Side-chain edits in a minibinder for an FlgN family protein

The target is an FlgN family protein from Campylobacterota: MLAHYLRNAIQDIDNLIEQTHKDIADIKVAKHSEVFERAKIKEELIHSFENKKSLLDNELMKMLRESGKKSLEELLNKEQQELLALMKQRLFELKVCNKQYAKYVVTISQFYNVLLDSIFPRDLEGYKVANHKPASLLTVEA

The starting design is a 78-residue minibinder: SPSIFDEEDLEEIMQLSLLQLQIDYLYLPDKLPEMSPEEIKKVQEELEKEVEKHKERFKRAFPGKGDEDFEKFAKSLA

In silico complex, binder last:
Amino acid sequence: MLAHYLRNAIQDIDNLIEQTHKDIADIKVAKHSEVFERAKIKEELIHSFENKKSLLDNELMKMLRESGKKSLEELLNKEQQELLALMKQRLFELKVCNKQYAKYVVTISQFYNVLLDSIFPRDLEGYKVANHKPASLLTVEA
Amino acid sequence: SPSIFDEEDLEEIMQLSLLQLQIDYLYLPDKLPEMSPEEIKKVQEELEKEVEKHKERFKRAFPGKGDEDFEKFAKSLA
Repeated sequence: MLAHYLRNAIQDIDNLIEQTHKDIADIKVAKHSEVFERAKIKEELIHSFENKKSLLDNELMKMLRESGKKSLEELLNKEQQELLALMKQRLFELKVCNKQYAKYVVTISQFYNVLLDSIFPRDLEGYKVANHKPASLLTVEA
Repeated sequence: SPSIFDEEDLEEIMQLSLLQLQIDYLYLPDKLPEMSPEEIKKVQEELEKEVEKHKERFKRAFPGKGDEDFEKFAKSLA
């Protein structure tokens, strides 16, 4: 069961990598509508991966209780260790392409951070939200 | 509880999820000049709701971390 869940999680990660590469390619040629539509597919893949994470964690807990072993290296067989290493490699590849992708959305990140500041107010005297008008979202810092 | 995922693995998926949230607002800067104050307020309320969902997901994945940890994490994408 663990190897099956690992293979399915790797498939979700590989699909996320593929979709993110498509997003990068589309942004470079100003096909922004495809990027917007693809976001739904990527959100479904993220949810699918989170479900596999839950299944993997539950299976690992079951294996630990049945075996009495104390570490993952003691618990996992050779195939399972190889699949775990492959999954970690694919997560690193996803991290690399996500960083490239994020660079293309930097302008949105400025507005996103303004909105995040309104949601996570600092202890600056309790007036941060009161001083933040909707029209201030139209102010360009750079 | 035991997991085959370390902190960096989980951070990667959550960073992707937050990046996808940013993409939902990809065209917002272009639309802001044409939006009414009521439309802007509705967008802010919708974003607050989505950010709260992501915050709760983060805190479930990292039980020892709180709201400030999530804020730092979410802003690290910029």

All structures and binding outcomes described here are computed predictions, and none has been measured.

The first step makes the edit P29A in the binder's first helix, and predicted binding is far stronger. Pro29 lay against target Phe111, whereas the alanine meets target Tyr112 in a shifted pose. Binder Leu21 also reaches target Leu116, and binder Gln22 gains target Val105 and a hydrogen bond to the target's Val114 backbone. Proline lacks the amide hydrogen that helices use, so removing it may let this helix settle more favorably. This design becomes the running best.

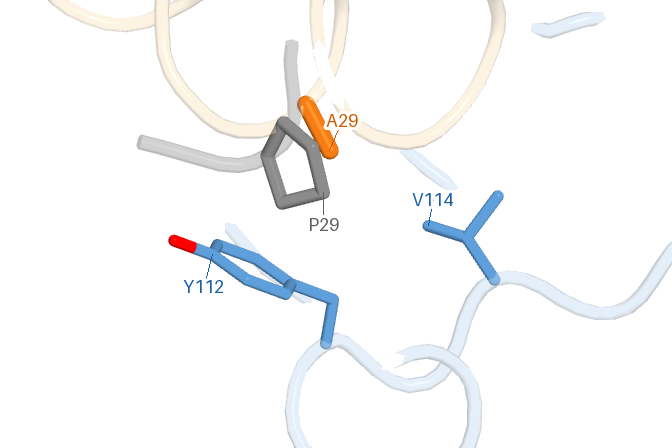
P29A near target Tyr112 and Val114, with the old binder laid onto the new pose, the old side chain gray, the new one orange and target residues blue. Here and below, any dashes link polar atoms that lie close in one sampled model; the text follows the consensus of the predictions, so the two can differ.

Next comes I40R, in the second helix, which weakens predicted binding. Ile40 rested against target Lys128, but the arginine finds no lasting partner. Isoleucine can lie along the hydrocarbon part of a lysine, while arginine brings a like charge, which may explain the separation. Ile40 stays.

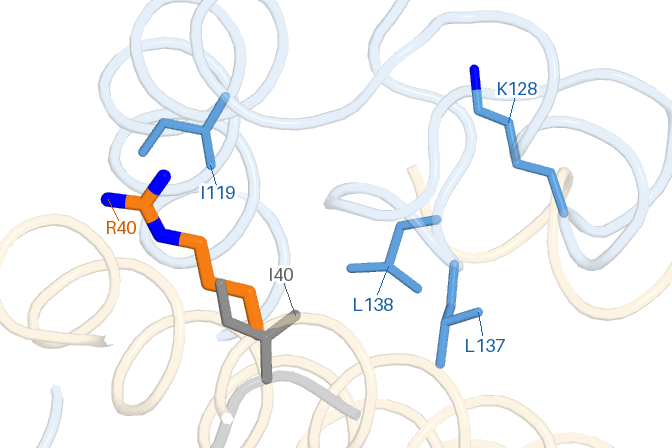
I40R with target Ile119, Lys128, Leu137 and Leu138.

With Q22W, in the first helix, predicted binding is about the same. Gln22 touched target Val105, Ser109 and Leu116, hydrogen bonding to Ser109 and the backbones of Val114 and Leu116. Tryptophan instead leans on target Pro134, and as the pose moves, binder Ala29 and Asp30 reach target Leu116 and Tyr112, respectively. New packing may offset the lost bonds. The edit is not kept.

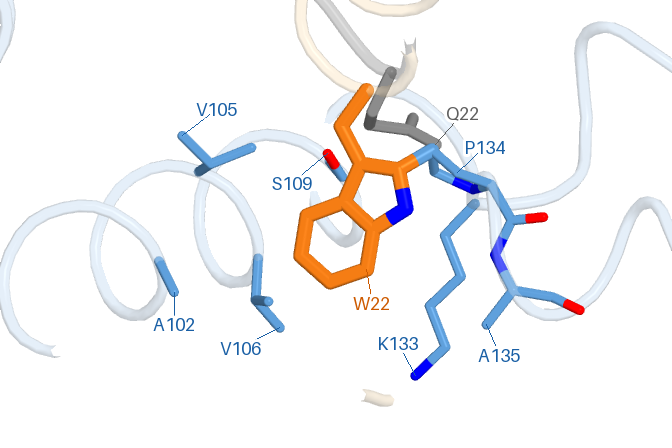
Q22W among target Val105, Ser109 and Pro134.

L10W, early in the first helix, gives weaker predicted binding. Leu10 touched only target Lys53, and tryptophan adds target Phe49 and Glu50. The pose shifts, however, and binder Leu21 and Gln22 lose contacts farther along the helix. The bulky ring may fit only by displacing the binder, so touching more residues need not mean fitting better. Leu10 remains.

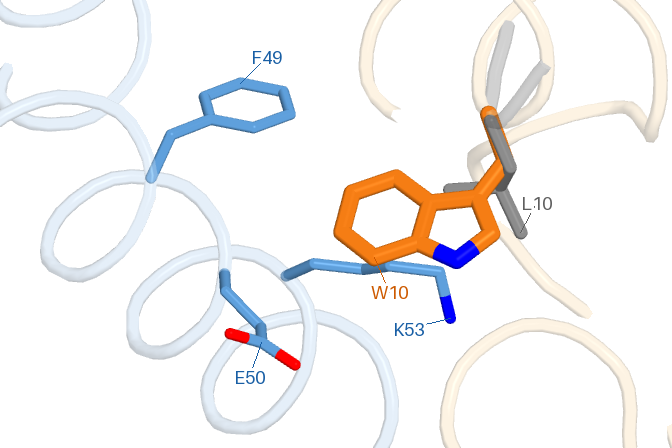
L10W beside target Phe49, Glu50 and Lys53.

The next step is L26H, later in the same helix, and predicted binding is far weaker. Leu26 sat among target Phe36, Ile108, Ser109 and Tyr112. Histidine retains only Ile108, adding a hydrogen bond to its backbone, while the binder moves and its Gln20 loses a hydrogen bond to target Lys42. This largely hydrophobic patch probably suits leucine much better than a polar ring. The running best is unchanged.

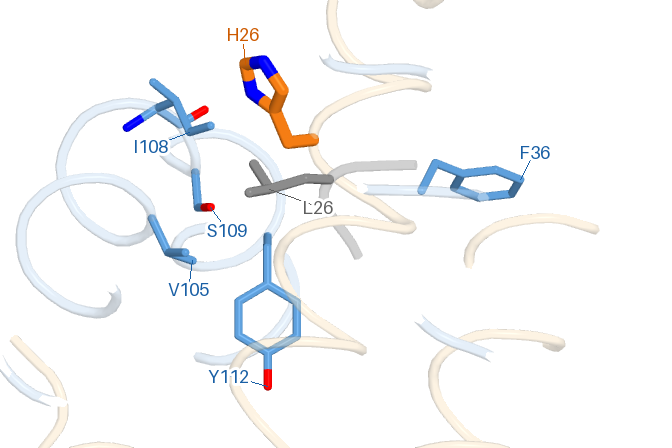
L26H with target Phe36, Ile108, Ser109 and Tyr112.

After D24I, also in the first helix, predicted binding is weaker. Asp24 had no consistent contact with the target, and isoleucine gains one with target Phe36. The pose changes, though, and the bond from binder Gln20 to target Lys42 is again lost. The added hydrophobic contact may draw the helix away from a better arrangement. Asp24 is retained.

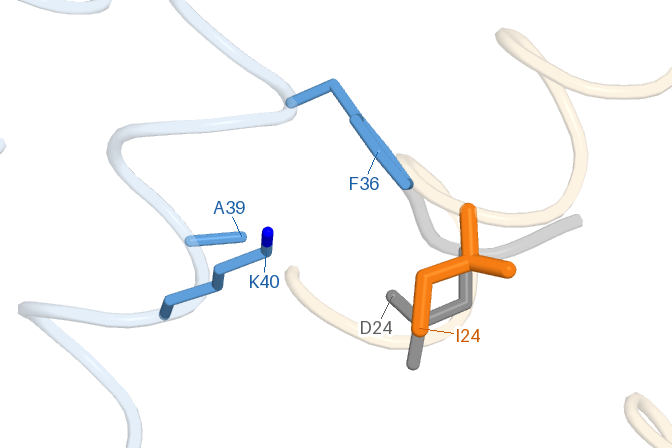
D24I near target Phe36, Ala39 and Lys40.

E12A shortens a side chain in the first helix, and predicted binding is stronger. Glu12 lay against target Leu94 and Lys95 and hydrogen bonded to Asn98. Alanine keeps these partners, bonding to Asn98 through its own backbone, and adds target Leu91. In the adjusted pose, binder Glu11 forms a salt bridge with target Lys95. A methyl group plausibly suits these leucines better than a carboxylate does.

The contacts from binder Leu21 to target Leu116 and from binder Gln22 to the target's Val114 backbone disappear here, as they did in the weaker variants, so their loss alone cannot explain those results. E12A joins P29A in the running best.

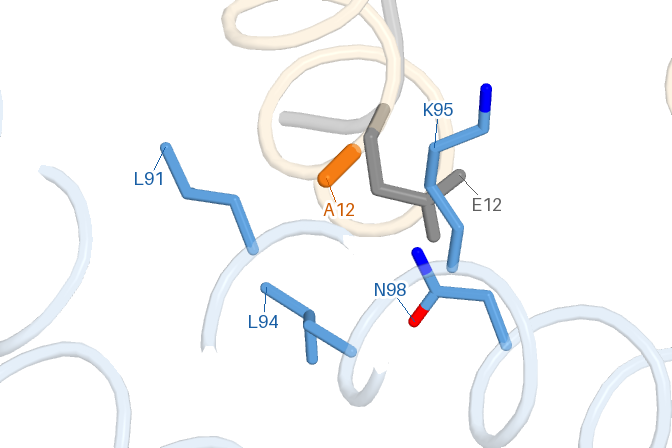
E12A with target Leu91, Leu94, Lys95 and Asn98.

P2I, in the binder's opening loop, leaves predicted binding essentially unchanged. Proline touched target Met61 and Leu64, and isoleucine touches Leu60 and Leu64. The pose shifts, and binder Ile4 loses its backbone bond to target Asp57. One hydrophobic contact seems to substitute for another, and Pro2 stays.

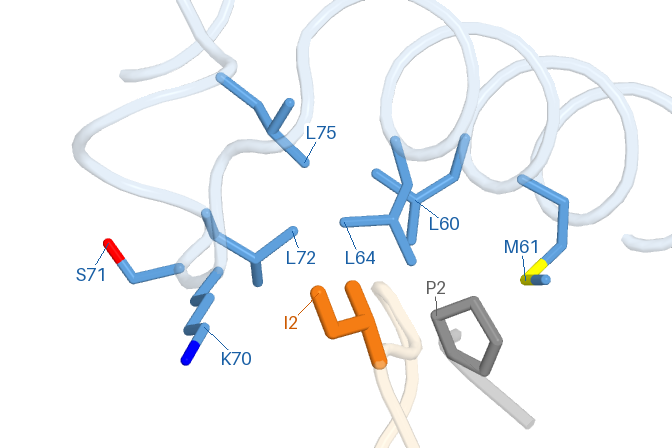
P2I beside target Leu60, Met61 and Leu64.

In the second helix, L47R makes no appreciable difference to predicted binding. Leu47 only grazed target Ala135, and arginine holds no steady contact. The position appears to contribute little in this pose, and the edit is dropped.

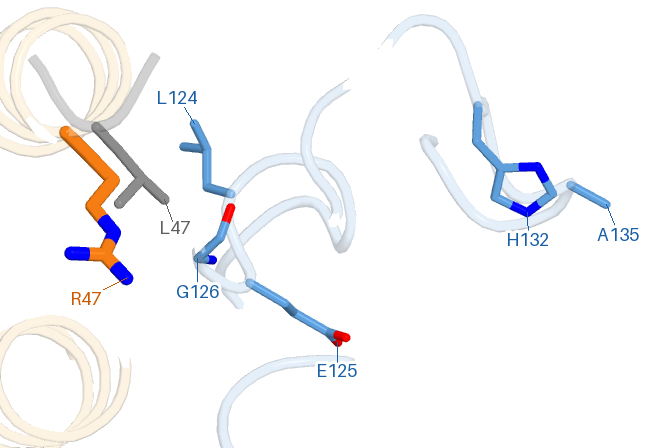
L47R near target Leu124, Glu125 and Ala135.

S17I, midway along the first helix, weakens predicted binding. Ser17 just brushed target Ile46. Isoleucine sits more fully against it, but the neighboring binder Leu16 loses contact with target Asn98. A branched side chain may crowd this spot, although the contacts do not establish that. Ser17 is kept.

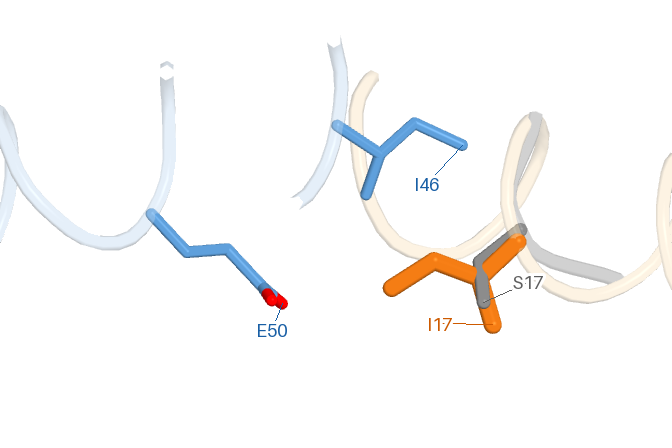
S17I with target Ile46 and Glu50.

With L28A, near the end of the first helix, predicted binding becomes stronger. Leu28 had no stable target partner, and alanine only skims target Ile119. Elsewhere, binder Ala29 gains target Leu115 and binder Leu77 gains target Leu138, while binder Ile23 loses target Val35 and Tyr101. The local contact explains little, so the benefit may come indirectly from removing bulk. The running best now carries P29A, E12A and L28A.

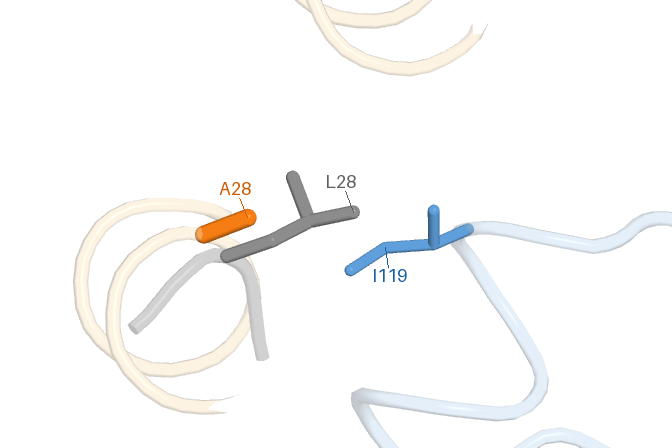
L28A beside target Ile119.

Y25F removes a hydroxyl in the first helix, and predicted binding holds level. Either ring lies against target Phe120, suggesting that this contact does not need the hydroxyl. Other contacts are traded, with binder Ile23 regaining target Val35 and binder Ala29 losing target Leu115. Tyr25 stays.

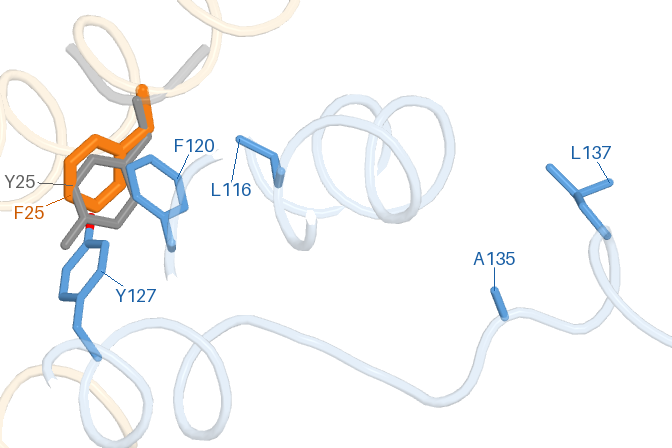
Y25F among target Leu116, Phe120 and Tyr127.

For I13Y, in the same helix, predicted binding is much as before. Ile13 touched target Phe49 and Leu91, while tyrosine keeps Phe49 and exchanges Leu91 for Lys53. The site seems to accept an aliphatic or an aromatic side chain against Phe49. The edit is not carried forward.

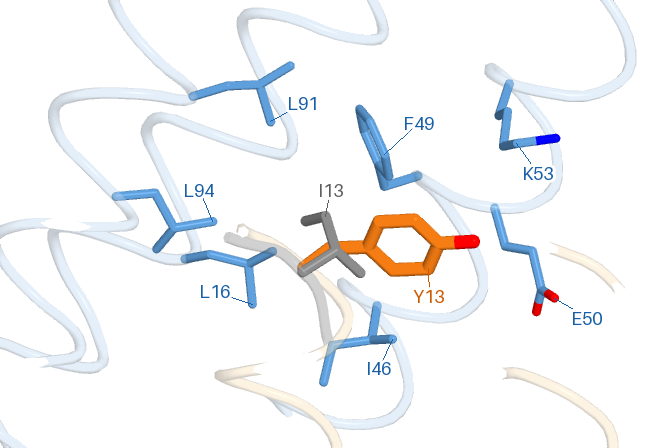
I13Y with target Phe49, Lys53 and Leu91.

E8D, near the start of the first helix, has little effect on predicted binding. Glu8 formed a salt bridge with target Lys95, which the shorter aspartate hardly reaches. Binder Glu11 now rests against that lysine and may compensate, or the bridge may simply be worth little. Glu8 remains.

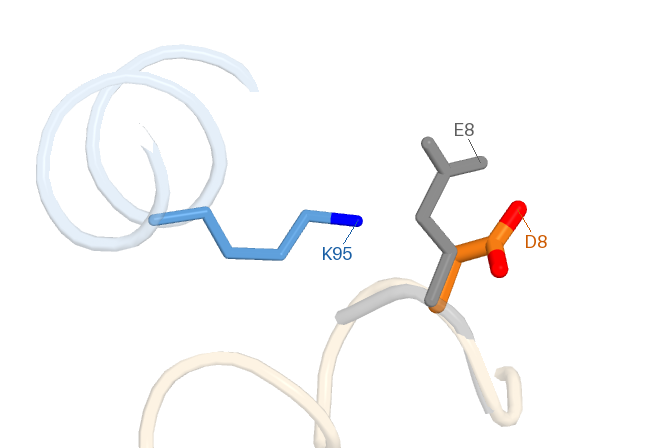
E8D beside target Lys95.

At the other end of that helix, D30E leaves predicted binding about where it was. Both acids lie against target Phe36 and Tyr112, but the longer glutamate lacks aspartate's hydrogen bond to Tyr112. That bond appears dispensable. The running best keeps Asp30.

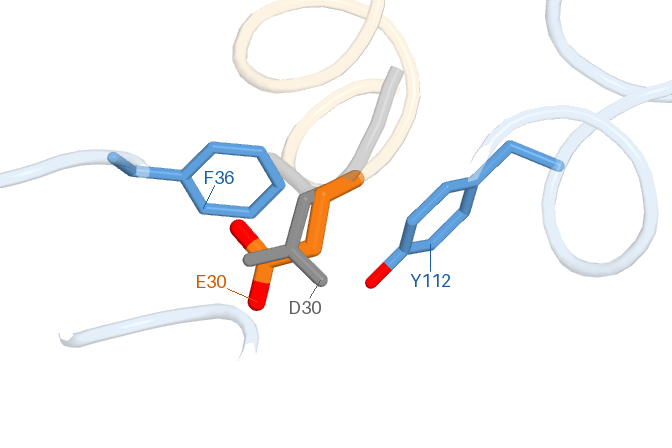
D30E with target Phe36 and Tyr112.

D30W puts a large ring at the same position, and predicted binding is again similar. Tryptophan keeps target Phe36 and Tyr112, adds target Ser33 and gives up the hydrogen bond. All three residues tried here touch the same aromatic pair, suggesting that neither charge nor size is decisive. The edit is set aside.

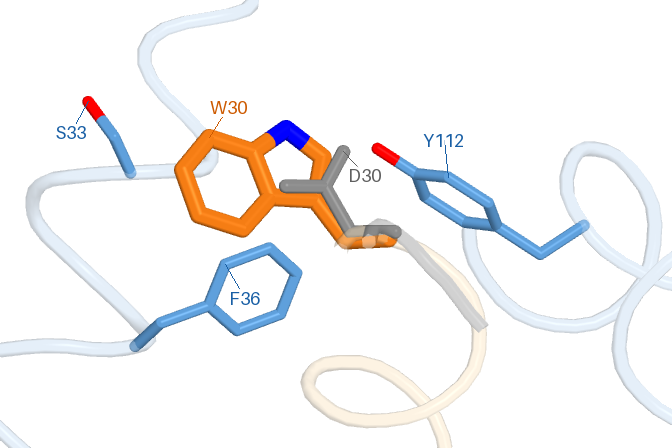
D30W near target Ser33, Phe36 and Tyr112.

E8L removes the charge at binder position 8, with no real change in predicted binding. The salt bridge to target Lys95 gives way to a hydrogen bond from the binder's backbone. Together with E8D, this suggests that the bridge adds little, as is common where water competes for charged groups. Glu8 again stays.

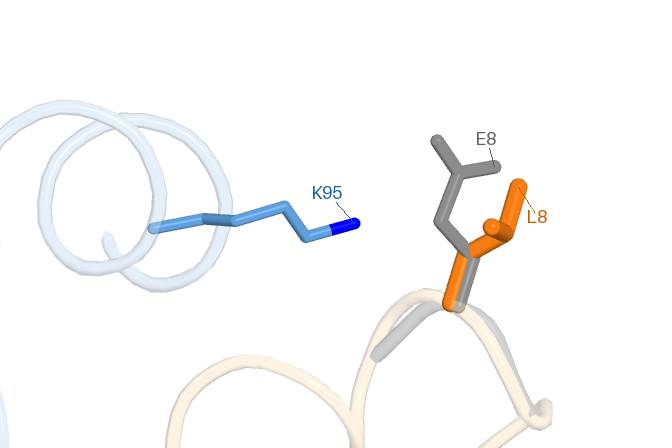
E8L beside target Lys95.

With I4M, in the opening loop, predicted binding is comparable to that of the running best. Methionine preserves isoleucine's contacts with target Leu56 and Leu84 and its backbone bonds to target Asp57 and Lys88. It also reaches target Leu2 and Leu60, but the cost of ordering a flexible side chain may cancel that gain. Ile4 is retained.

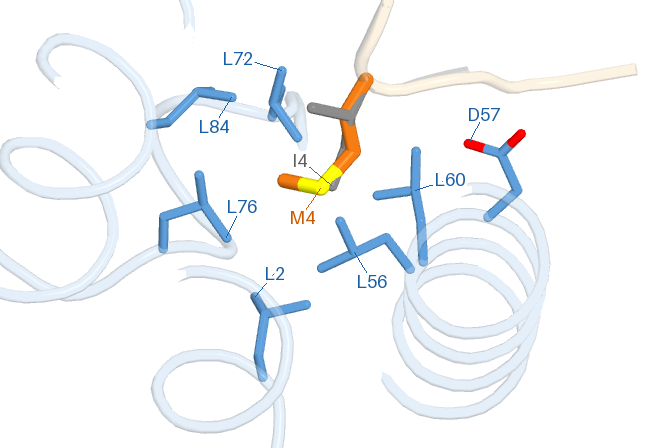
I4M among target Leu2, Leu56, Leu60 and Leu84.

The best design overall combines E12A, L28A and P29A, and its predicted binding is far stronger than that of the starting design.

Its sequence is: SPSIFDEEDLEAIMQLSLLQLQIDYLYAADKLPEMSPEEIKKVQEELEKEVEKHKERFKRAFPGKGDEDFEKFAKSLA

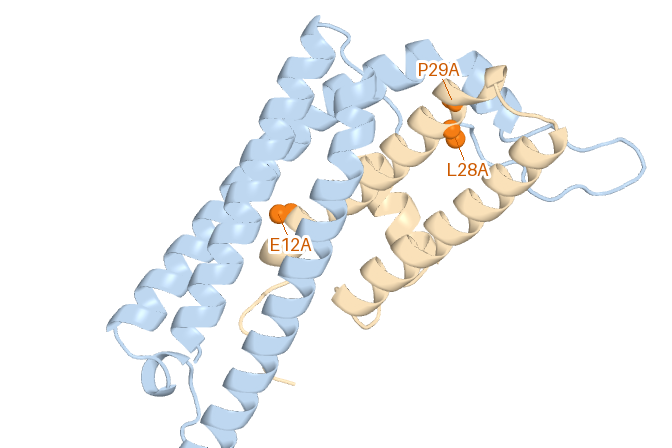
The final complex, with the target pale blue, the binder pale orange and the side chains changed by E12A, L28A and P29A as orange spheres.

The predictions favor a binder that lays its opening loop and first helix along the target's hydrophobic helical surface. In the confidently modelled final interface, binder Ile4, Phe5 and Ile13 cover a patch that includes target Phe49, Leu56, Leu84 and Leu91. In the middle, binder Leu16 meets target Ile46, and binder Leu19 meets target Tyr101 and Val105. Farther along, binder Leu26 sits against target Phe36, Ile108 and Tyr112, where the preference for a hydrophobic side chain looks clearest. Binder Asp9, Gln20 and Arg57 add polar links to target Lys88, Lys42 and Glu50, respectively, though no edit tests them directly.

Alanine is favored over glutamate at binder position 12, over leucine at 28 and especially over proline at 29. Binder positions 2, 4, 8, 13, 22, 25, 30 and 47 tolerate the replacements tried without benefiting from them. The predictions argue most strongly against a polar ring at 26, and also against tryptophan at 10, isoleucine at 17 or 24, and arginine at 40. Overall, they favor preserving the hydrophobic anchors and trimming selected side chains nearby over adding bulk to reach more of the target.